# Side-chain changes in a nanobody against a STAS domain-containing protein

The target, a STAS domain-containing protein from Neisseriaceae: MQSEIRDNIVYVAGEVSVQTVNQAALAQFTQQCRQPEIHAVDLSQITRADSACLSLLLTALRQKAQGSLKIHNLPASVRDLAQLYEIEEWITA

The starting binder, a nanobody (VHH): QLQLVESGGGLVQAGGSMRLSCAASRNLGDYLNGWHRQAPGKQRELVAKILFFLTKLADSVKGRFTISRDNTKNTVYLQMNSLKVEDTAVYYCAAWNFAREEEYWGQGTQVTVSS

Predicted complex (target, then binder):
């Protein structure tokens, strides 16, 4: 898992899973999302994702005021998991 | 391991109020917390959920129920007002940790609304 800021958007790339979302990766992603100019996270470059991706996204939402962070290019598999846990509206709204 | 214990259920007249509590055995942290209910012969349904400042209530209870969490007491609450007979069900507290793929449920508390 890699994350970087580009044009005031946090881009996440690679595998986002229980095996790749470690303390260092989560800390870096959290610090990036906390910056006041960041209002979006883009997931278009994720190659594989599981339920750990939901934890990552909800952590990002924690860093921001309600409704001030948008999730771009949510993978279908992650959307299906979010629907299963009935949290899709928090991620897509 | 996380243990969840519901309390506060019982018998109440329609139009009355009741508050359910869900005590956790340790800090809830970043767990997603929820209340579900199951009436006889029906499927279990989401009533309310909470994560940090994010909350959602089922449409059938909006304006009547409120969910809250007290992190100092490791407790999730469901405030139920303007109760109706159709709110009669067993109410279950739940918690999810997606990074560890963990799901915990309480044993449930009966709420009975009489007319």
């Amino acid at each position: 898992m890699q994350s970087e800021i580009r044009d005031n958007i946090v881009y996440v790339a690679g595998e986002v899973s229980v095996q790749t979302v470690n303390q260092a990766a989560l800390a870096q992603f959290t610090q990036q999302c906390r910056q006041p100019e960041i209002h979006a996270v883009d997931l278009s470059q994720i190659t594989r994702a599981d339920s750990a991706c939901l934890s990552l996204l909800l952590t990002a939402l924690r860093q921001k005021a309600q409704g001030s962070l948008k999730i771009h290019n949510l993978p279908a598999s992650v959307r299906d998991l979010a629907q299963l846990y009935e949290i899709e509206e928090w991620i897509t709204a | 391991q996380l243990q969840l214990v519901e309390s506060g259920g019982g018998l109440v007249q329609a139009g009355g109020s009741m508050r359910l509590s869900c005590a956790a055995s340790r800090n809830l942290g970043d767990y997603l917390n929820g209340w579900h209910r199951q009436a006889p012969g029906k499927q279990r349904e989401l009533v309310a959920k909470i994560l940090f400042f994010l909350t959602k209530l089922a449409d059938s209870v909006k304006g009547r129920f409120t969910i809250s969490r007290d992190n100092t007491k490791n407790t999730v609450y469901l405030q139920m007002n303007s109760l109706k007979v159709e709110d009669t069900a067993v109410y279950y507290c739940a918690a999810w940790n997606f990074a560890r793929e963990e799901e915990y449920w309480g044993q449930g508390t009966q709420v009975t609304v009489s007319s």

The site is largely helical. Target Leu54, Leu58, Leu61, Tyr85, Ile87 and Trp90 offer a hydrophobic surface, accompanied by small residues (Ser51, Ala52, Ser55) and charged ones (Arg62, Glu86, Glu89).

Every target–binder complex here is a computed model, and every outcome is a prediction drawn from those models, not a measurement. All changes are in the binder, and numbering runs sequentially along each chain rather than following an antibody scheme.

## Trial 1: p.Leu54Met and p.Phe98Arg

Binder Leu54, in CDR2, rests against target Trp90. Binder Phe98, in CDR3, sits among target Leu54, Ser55, Leu58, Tyr85 and Ile87, its backbone hydrogen-bonded to Ser51. The pair comes out behind the starting design in the prediction. No reliable pose emerges, possibly because arginine brings a charge into mostly nonpolar surroundings.

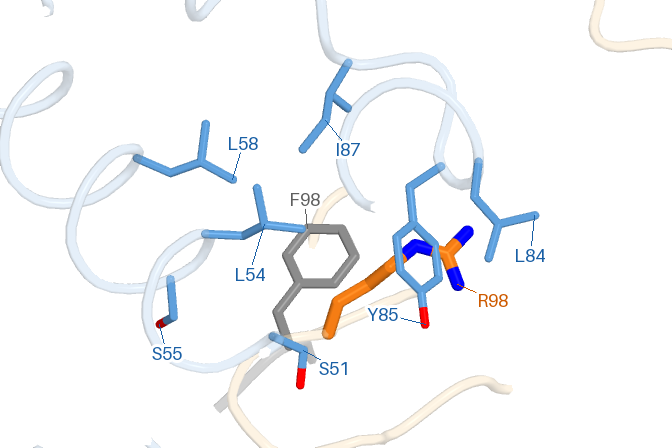
p.Phe98Arg near target Leu54, Leu58 and Tyr85, with the old side chain gray, the new one orange and target residues blue. In every panel, a dashed line is a polar contact in that particular model; the description keeps to bonds found in a majority of the models.

## Trial 2: p.Lys56Tyr and p.Phe98Tyr

Tyrosines replace CDR2 Lys56, which forms a salt bridge with target Glu89, and Phe98, which lies against target Leu58 and Tyr85. The prediction puts this variant behind. Its placement is uncertain, and either the lost charge or the added hydroxyl at 98 could be responsible.

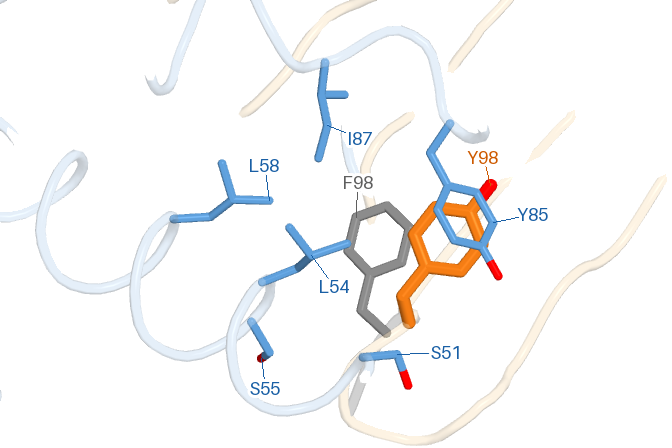
p.Phe98Tyr near target Ser51, Leu58 and Tyr85.

## Trial 3: p.Leu54Ile

Binder Leu54, against target Trp90, becomes its isomer. This change alone comes out behind, with no dependable pose. Isoleucine is similarly hydrophobic but branches closer to the backbone, which suggests that shape matters here.

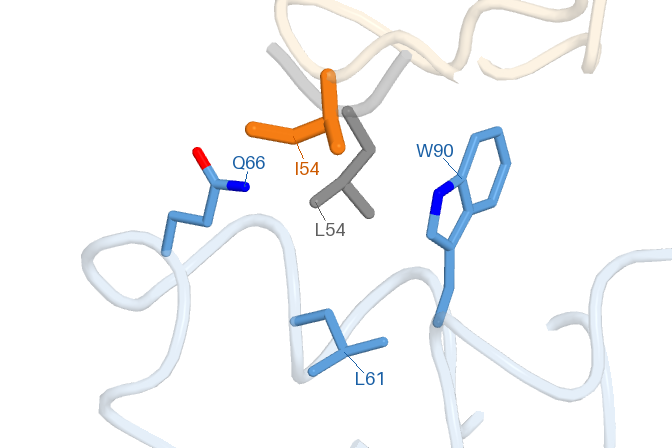
p.Leu54Ile near target Leu61, Gln66 and Trp90.

## Trial 4: p.Lys56Arg and p.Phe98Trp

The binder keeps a positive charge opposite target Glu89 and takes a larger ring beside target Leu58 and Tyr85. Together the changes fall behind in the prediction. The model cannot place the variant confidently. Tryptophan may be too bulky, though arginine could also contribute.

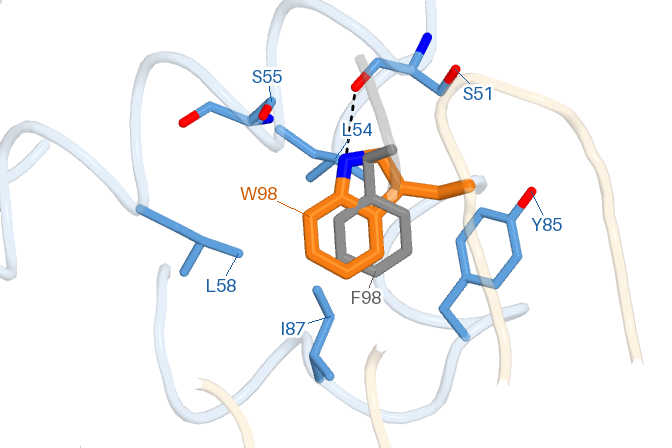
p.Phe98Trp near target Leu54, Leu58 and Tyr85.

## Trial 5: p.Phe53Asn

CDR2 Phe53 leans on Ala65 and Gln66 in a target loop. With asparagine there, the design comes out about level, and the change is not kept. Asn53 finds no lasting partner, and binder Phe98 loses its contact with target Ser55. The ring at 53 apparently contributes little in this design.

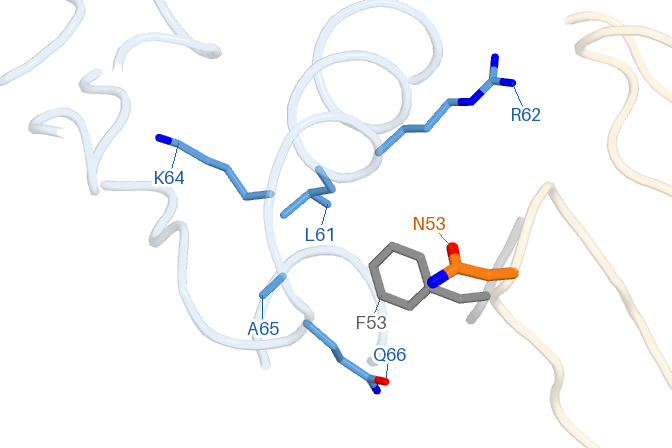
p.Phe53Asn near target Leu61, Ala65 and Gln66.

## Trial 6: p.Leu54Pro and p.Ala99Ser

Binder Leu54 contacts target Trp90, while CDR3 Ala99 only grazes target Val18, Ala52 and Ser55. The variant lands behind, and its pose is unresolved. Proline may constrain CDR2 awkwardly, or serine may add unhelpful polarity.

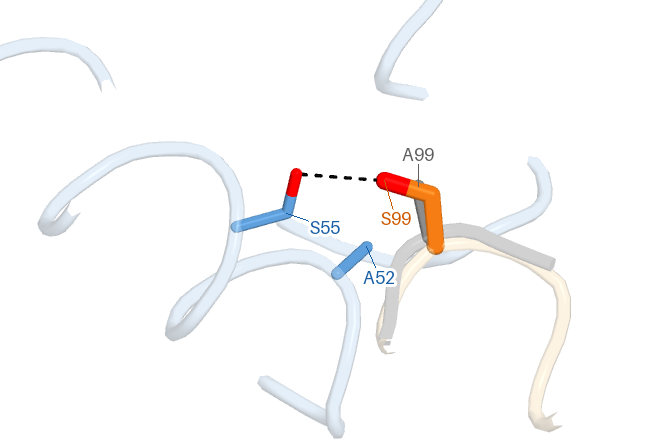
p.Ala99Ser near target Ala52 and Ser55.

## Trial 7: p.Ile50Met and p.Lys56Trp

In CDR2, Ile50 brushes target Trp90 and Lys56 pairs with target Glu89. In the prediction, the two changes come out behind. No trustworthy contacts are available. Tryptophan cannot keep the salt bridge, a plausible cost that is inseparable here from any effect of methionine.

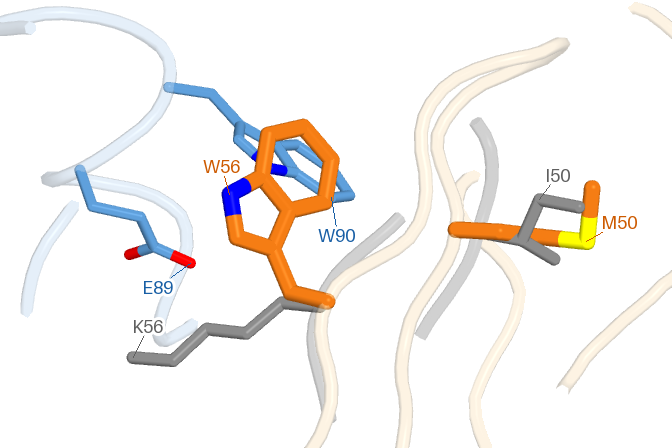
p.Lys56Trp and p.Ile50Met near target Glu89 and Trp90.

## Trial 8: p.Lys49Thr and p.Phe98Val

CDR2 Lys49 touches target Glu86 and Trp90 and hydrogen-bonds to the Glu86 backbone. Binder Phe98 covers the patch around target Leu58. Shortening both leaves the design behind, without a settled pose. The smaller side chains may fail to reach those partners.

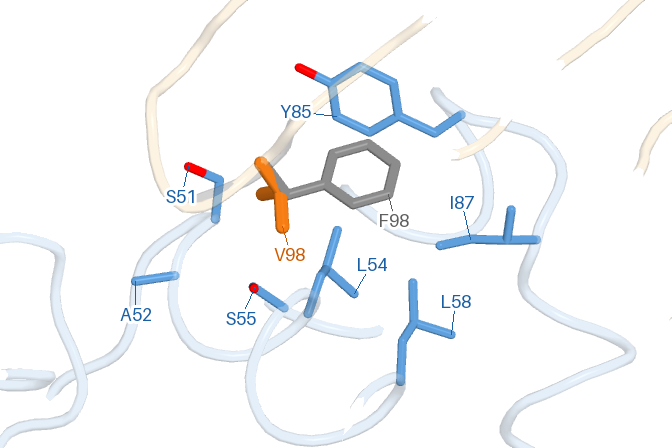
p.Phe98Val near target Leu54, Leu58 and Tyr85.

## Trial 9: p.Phe98Thr

Only binder Phe98 changes, giving up the ring that meets target Leu54, Leu58, Tyr85 and Ile87. Threonine comes out behind in the prediction. Its contacts are uncertain, but a small polar residue probably cannot cover this hydrophobic patch.

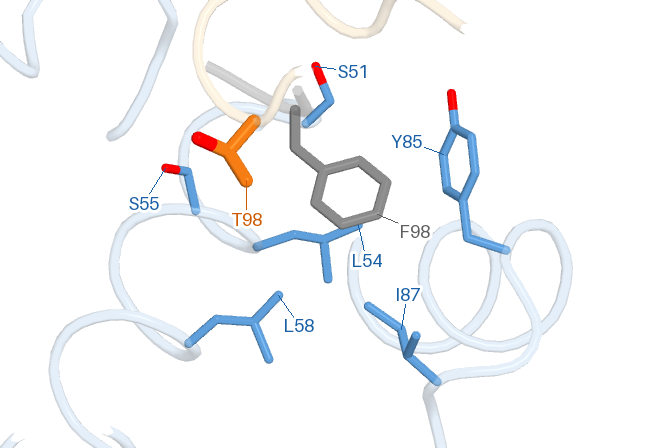
p.Phe98Thr near target Leu58, Tyr85 and Ile87.

## Trial 10: p.Phe53Asn and p.Lys56Arg

Binder Phe53 touches target Ala65 and Gln66, and binder Lys56 bridges to target Glu89. The prediction is roughly a tie, so the starting design remains the best design so far. The pose is doubtful, but arginine seems tolerated at 56, which points tentatively to p.Phe98Trp as the burden in trial 4.

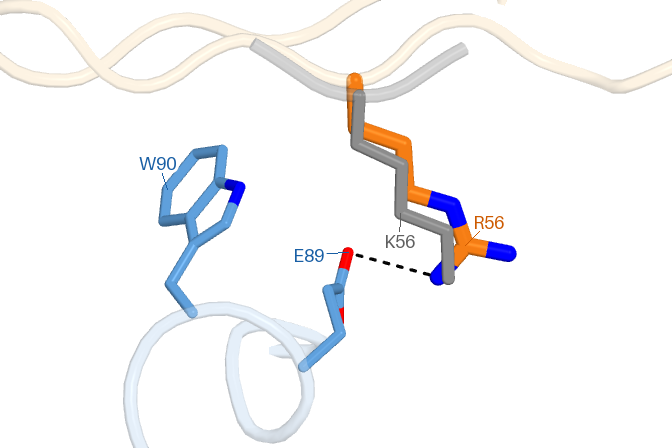
p.Lys56Arg near target Glu89 and Trp90.

## Trial 11: p.Ala99Leu

Binder Ala99 scarcely reaches target Val18, Ala52 and Ser55. Leucine comes out ahead in the prediction and is carried forward. Leu99 settles against target Val21 and Ala52, while neighboring Phe98 trades packing with target Ser55 for Ser51. The longer side chain likely covers nonpolar surface that alanine leaves open.

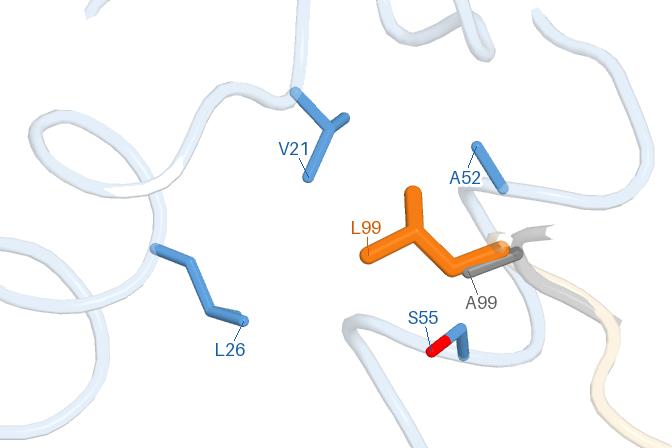
p.Ala99Leu near target Val21, Leu26, Ala52 and Ser55.

## Trial 12: p.Asp30Thr and p.Leu32Gly

In CDR1, Asp30 lightly touches target Arg62 and Leu32 presses on target Trp90. The variant comes out far behind the best design so far and has no reliable pose. Glycine removes a hydrophobic side chain and may loosen the loop, though losing the negative charge near Arg62 could matter too.

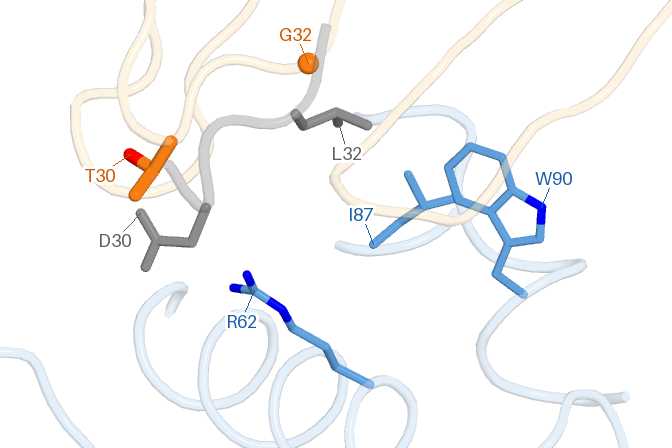
p.Leu32Gly and p.Asp30Thr near target Arg62, Ile87 and Trp90.

## Trial 13: p.Leu54Ile and p.Leu99Tyr

Binder Leu54 meets target Trp90, and binder Leu99 meets target Val21 and Ala52. Replacing both puts the design far behind, with its placement unclear. Isoleucine at 54 is already unfavorable alone in trial 3, and tyrosine may add crowding at 99.

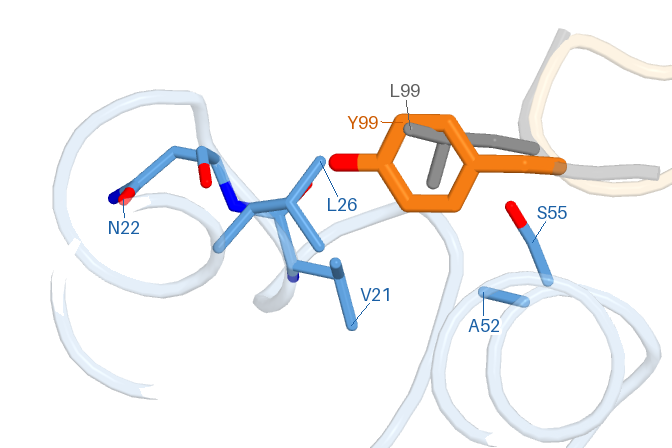
p.Leu99Tyr near target Val21, Leu26 and Ala52.

## Trial 14: p.Phe53Gly and p.Leu54Lys

In the best design so far, Phe53 only skims target Leu61, Lys64, Ala65 and Gln66, while binder Leu54 lies on target Trp90. This pair comes out behind.

Lys54 still touches Trp90, but Gly53 makes no steady contact. Binder Phe52 gains target Leu58, while binder Thr55 and Lys56 lose their hydrogen bonds to target Trp90 and Glu86, and Lys56 stops packing against Glu89. The changes seem to disturb the adjoining stretch of CDR2.

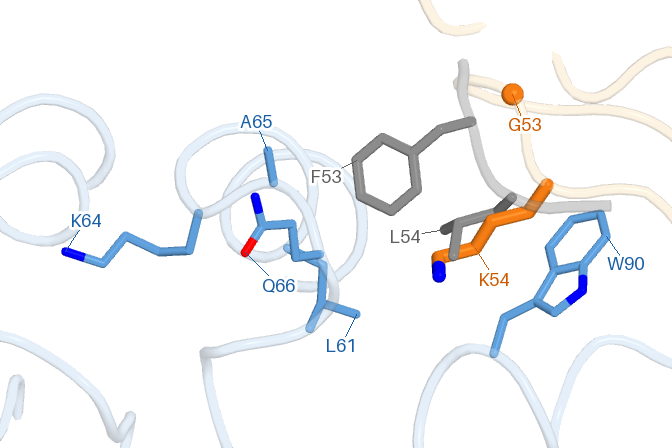
p.Leu54Lys and p.Phe53Gly near target Leu61, Gln66 and Trp90.

## Trial 15: p.Phe53Asn and p.Leu54Pro

The same binder residues change, Phe53 beside the target's Lys64–Gln66 loop and Leu54 on target Trp90. The prediction places the variant behind.

Pro54 keeps the Trp90 contact, and Asn53 has no stable partner. Binder Asp30 gains a salt bridge to target Arg62, binder Leu32 reaches target Ile87, and binder Lys49 bonds to the target Glu86 backbone. However, the same hydrogen bonds are lost as in trial 14, along with Lys56's packing against Glu86. The new contacts apparently do not compensate for a poorer CDR2 fit.

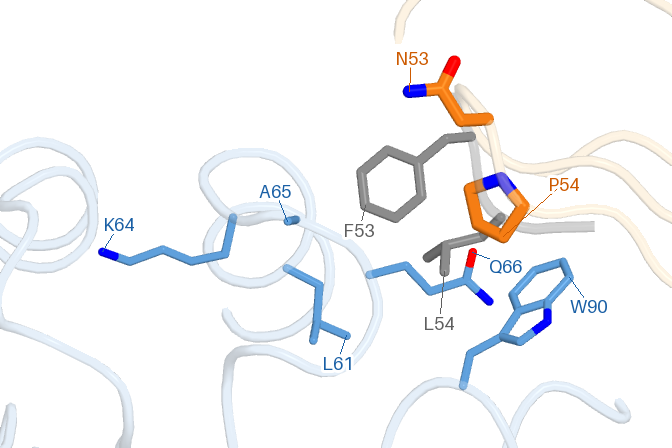
p.Leu54Pro and p.Phe53Asn near target Leu61, Ala65 and Trp90.

## Trial 16: p.Leu51Ile and p.Lys56His

CDR2 Leu51 contacts target Leu58 and Trp90. Binder Lys56 lies along target Glu86, Glu89 and Trp90, bonding to the Glu86 backbone and pairing with Glu89. The variant comes out far ahead in the prediction, and both changes are carried forward.

Ile51 keeps leucine's partners. His56 touches Glu89 and Trp90, with a hydrogen bond to Glu89 replacing the salt bridge. Binder Phe52 gains target Leu58, and the binder's Leu99 backbone bonds to target Ser55. The interface may be seating more snugly, but neither change can be credited alone.

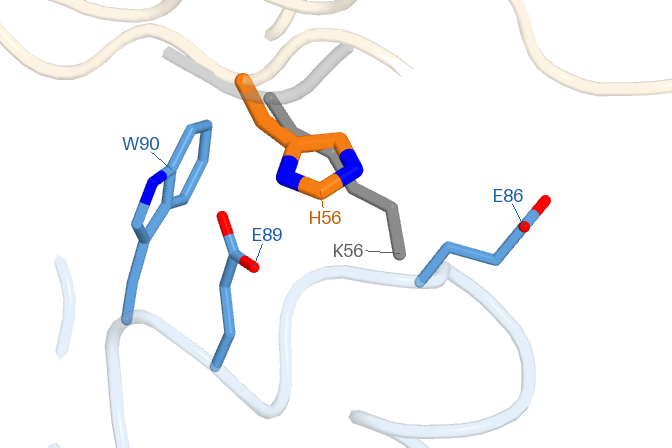
p.Lys56His near target Glu86, Glu89 and Trp90.

## Trial 17: p.Ile50Leu and p.Phe98Tyr

Binder Ile50 has only glancing contact with target Trp90, whereas Phe98 nestles among target Ser51, Leu54, Leu58 and Tyr85. The result falls far behind the best design so far, with no convincing pose. As in trial 2, the hydroxyl may suit this patch poorly, although tyrosine is not tested alone in either trial.

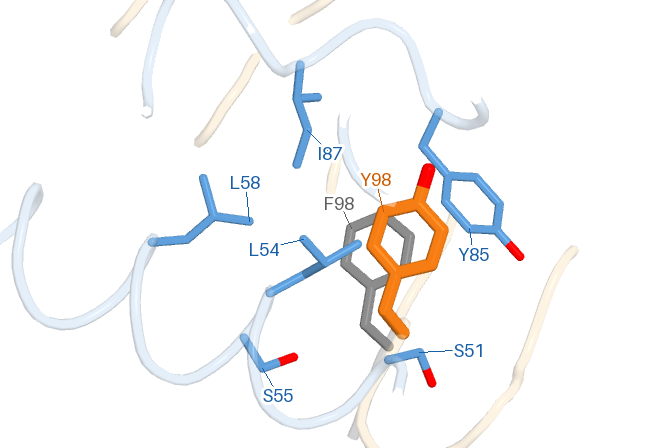
p.Phe98Tyr near target Ser51, Leu54 and Tyr85.

## Trial 18: p.Thr55Ile and p.His56Lys

CDR2 Thr55 makes a backbone hydrogen bond to target Trp90, and binder His56 touches Trp90 and bonds to target Glu89. The prediction has this pair ahead, and both changes are kept.

Lys56 regains the Glu89 salt bridge and its bond to the target Glu86 backbone. Ile55 merely grazes Trp90, without threonine's hydrogen bond. Restored charge pairing is a plausible reason for the gain, but isoleucine could also help by shaping CDR2.

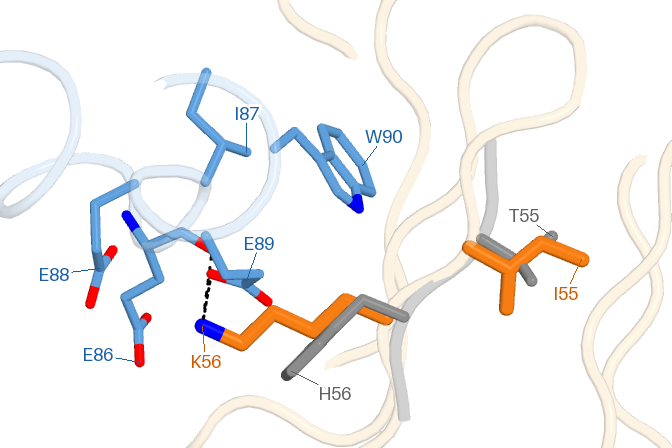
p.His56Lys and p.Thr55Ile near target Glu86, Glu89 and Trp90.

## Trial 19: p.Leu54Val

Binder Leu54 now spans target Leu61 and Trp90. Valine comes out far behind in the prediction and is dropped. It reaches only Trp90, while binder Phe52 loses target Leu58 and binder Phe53 loses target Leu61 and Gln66. Together with trial 3, this suggests that leucine's reach and its branching away from the backbone help seat the loop.

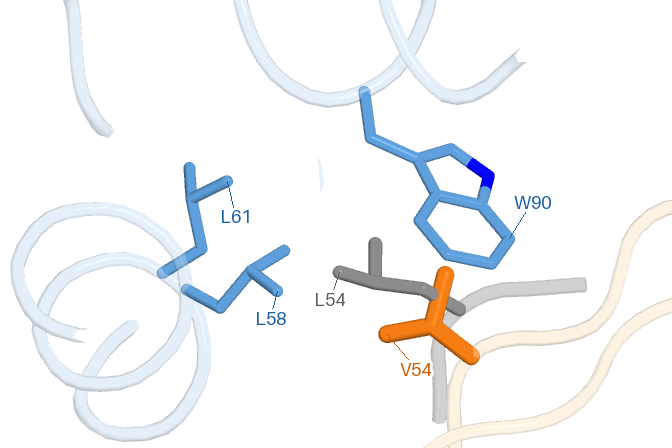
p.Leu54Val near target Leu58, Leu61 and Trp90.

## The design with p.Leu51Ile, p.Thr55Ile and p.Ala99Leu

The best design overall is that of trial 18. It comes out far ahead of the start in the prediction, and its interface is modeled with confidence.

Its sequence: QLQLVESGGGLVQAGGSMRLSCAASRNLGDYLNGWHRQAPGKQRELVAKIIFFLIKLADSVKGRFTISRDNTKNTVYLQMNSLKVEDTAVYYCAAWNFLREEEYWGQGTQVTVSS

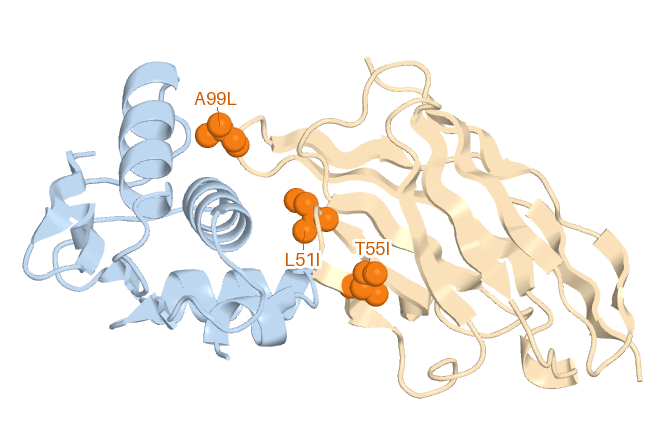
The whole final complex, with the target pale blue, the binder pale orange and side chains that differ from the start as orange spheres.

## What this target wants from a binder

In CDR3, the predictions favor phenylalanine at 98, against target Leu54, Leu58 and Tyr85, and leucine at 99, reaching target Val21 and Ala52. Every variant that replaces Phe98 comes out behind, though only threonine is tested alone.

In CDR2, they favor aliphatic side chains around target Leu58, Leu61 and Trp90, particularly leucine at binder position 54. The best design also has Ile51, Ile55 and a Lys56 paired with target Glu89, each supported only by paired changes. Arginine and histidine appear workable at 56, and position 53 tolerates asparagine in the starting design. Binder Leu32 adds cover over target Trp90, and binder Trp96, never varied, rests on target Tyr85.

The predictions argue against isoleucine or valine at binder position 54 and a small polar residue at 98. Less directly, they disfavor other replacements at those positions, tyrosine or tryptophan at 56, and trimming the binder's Leu32 or Lys49.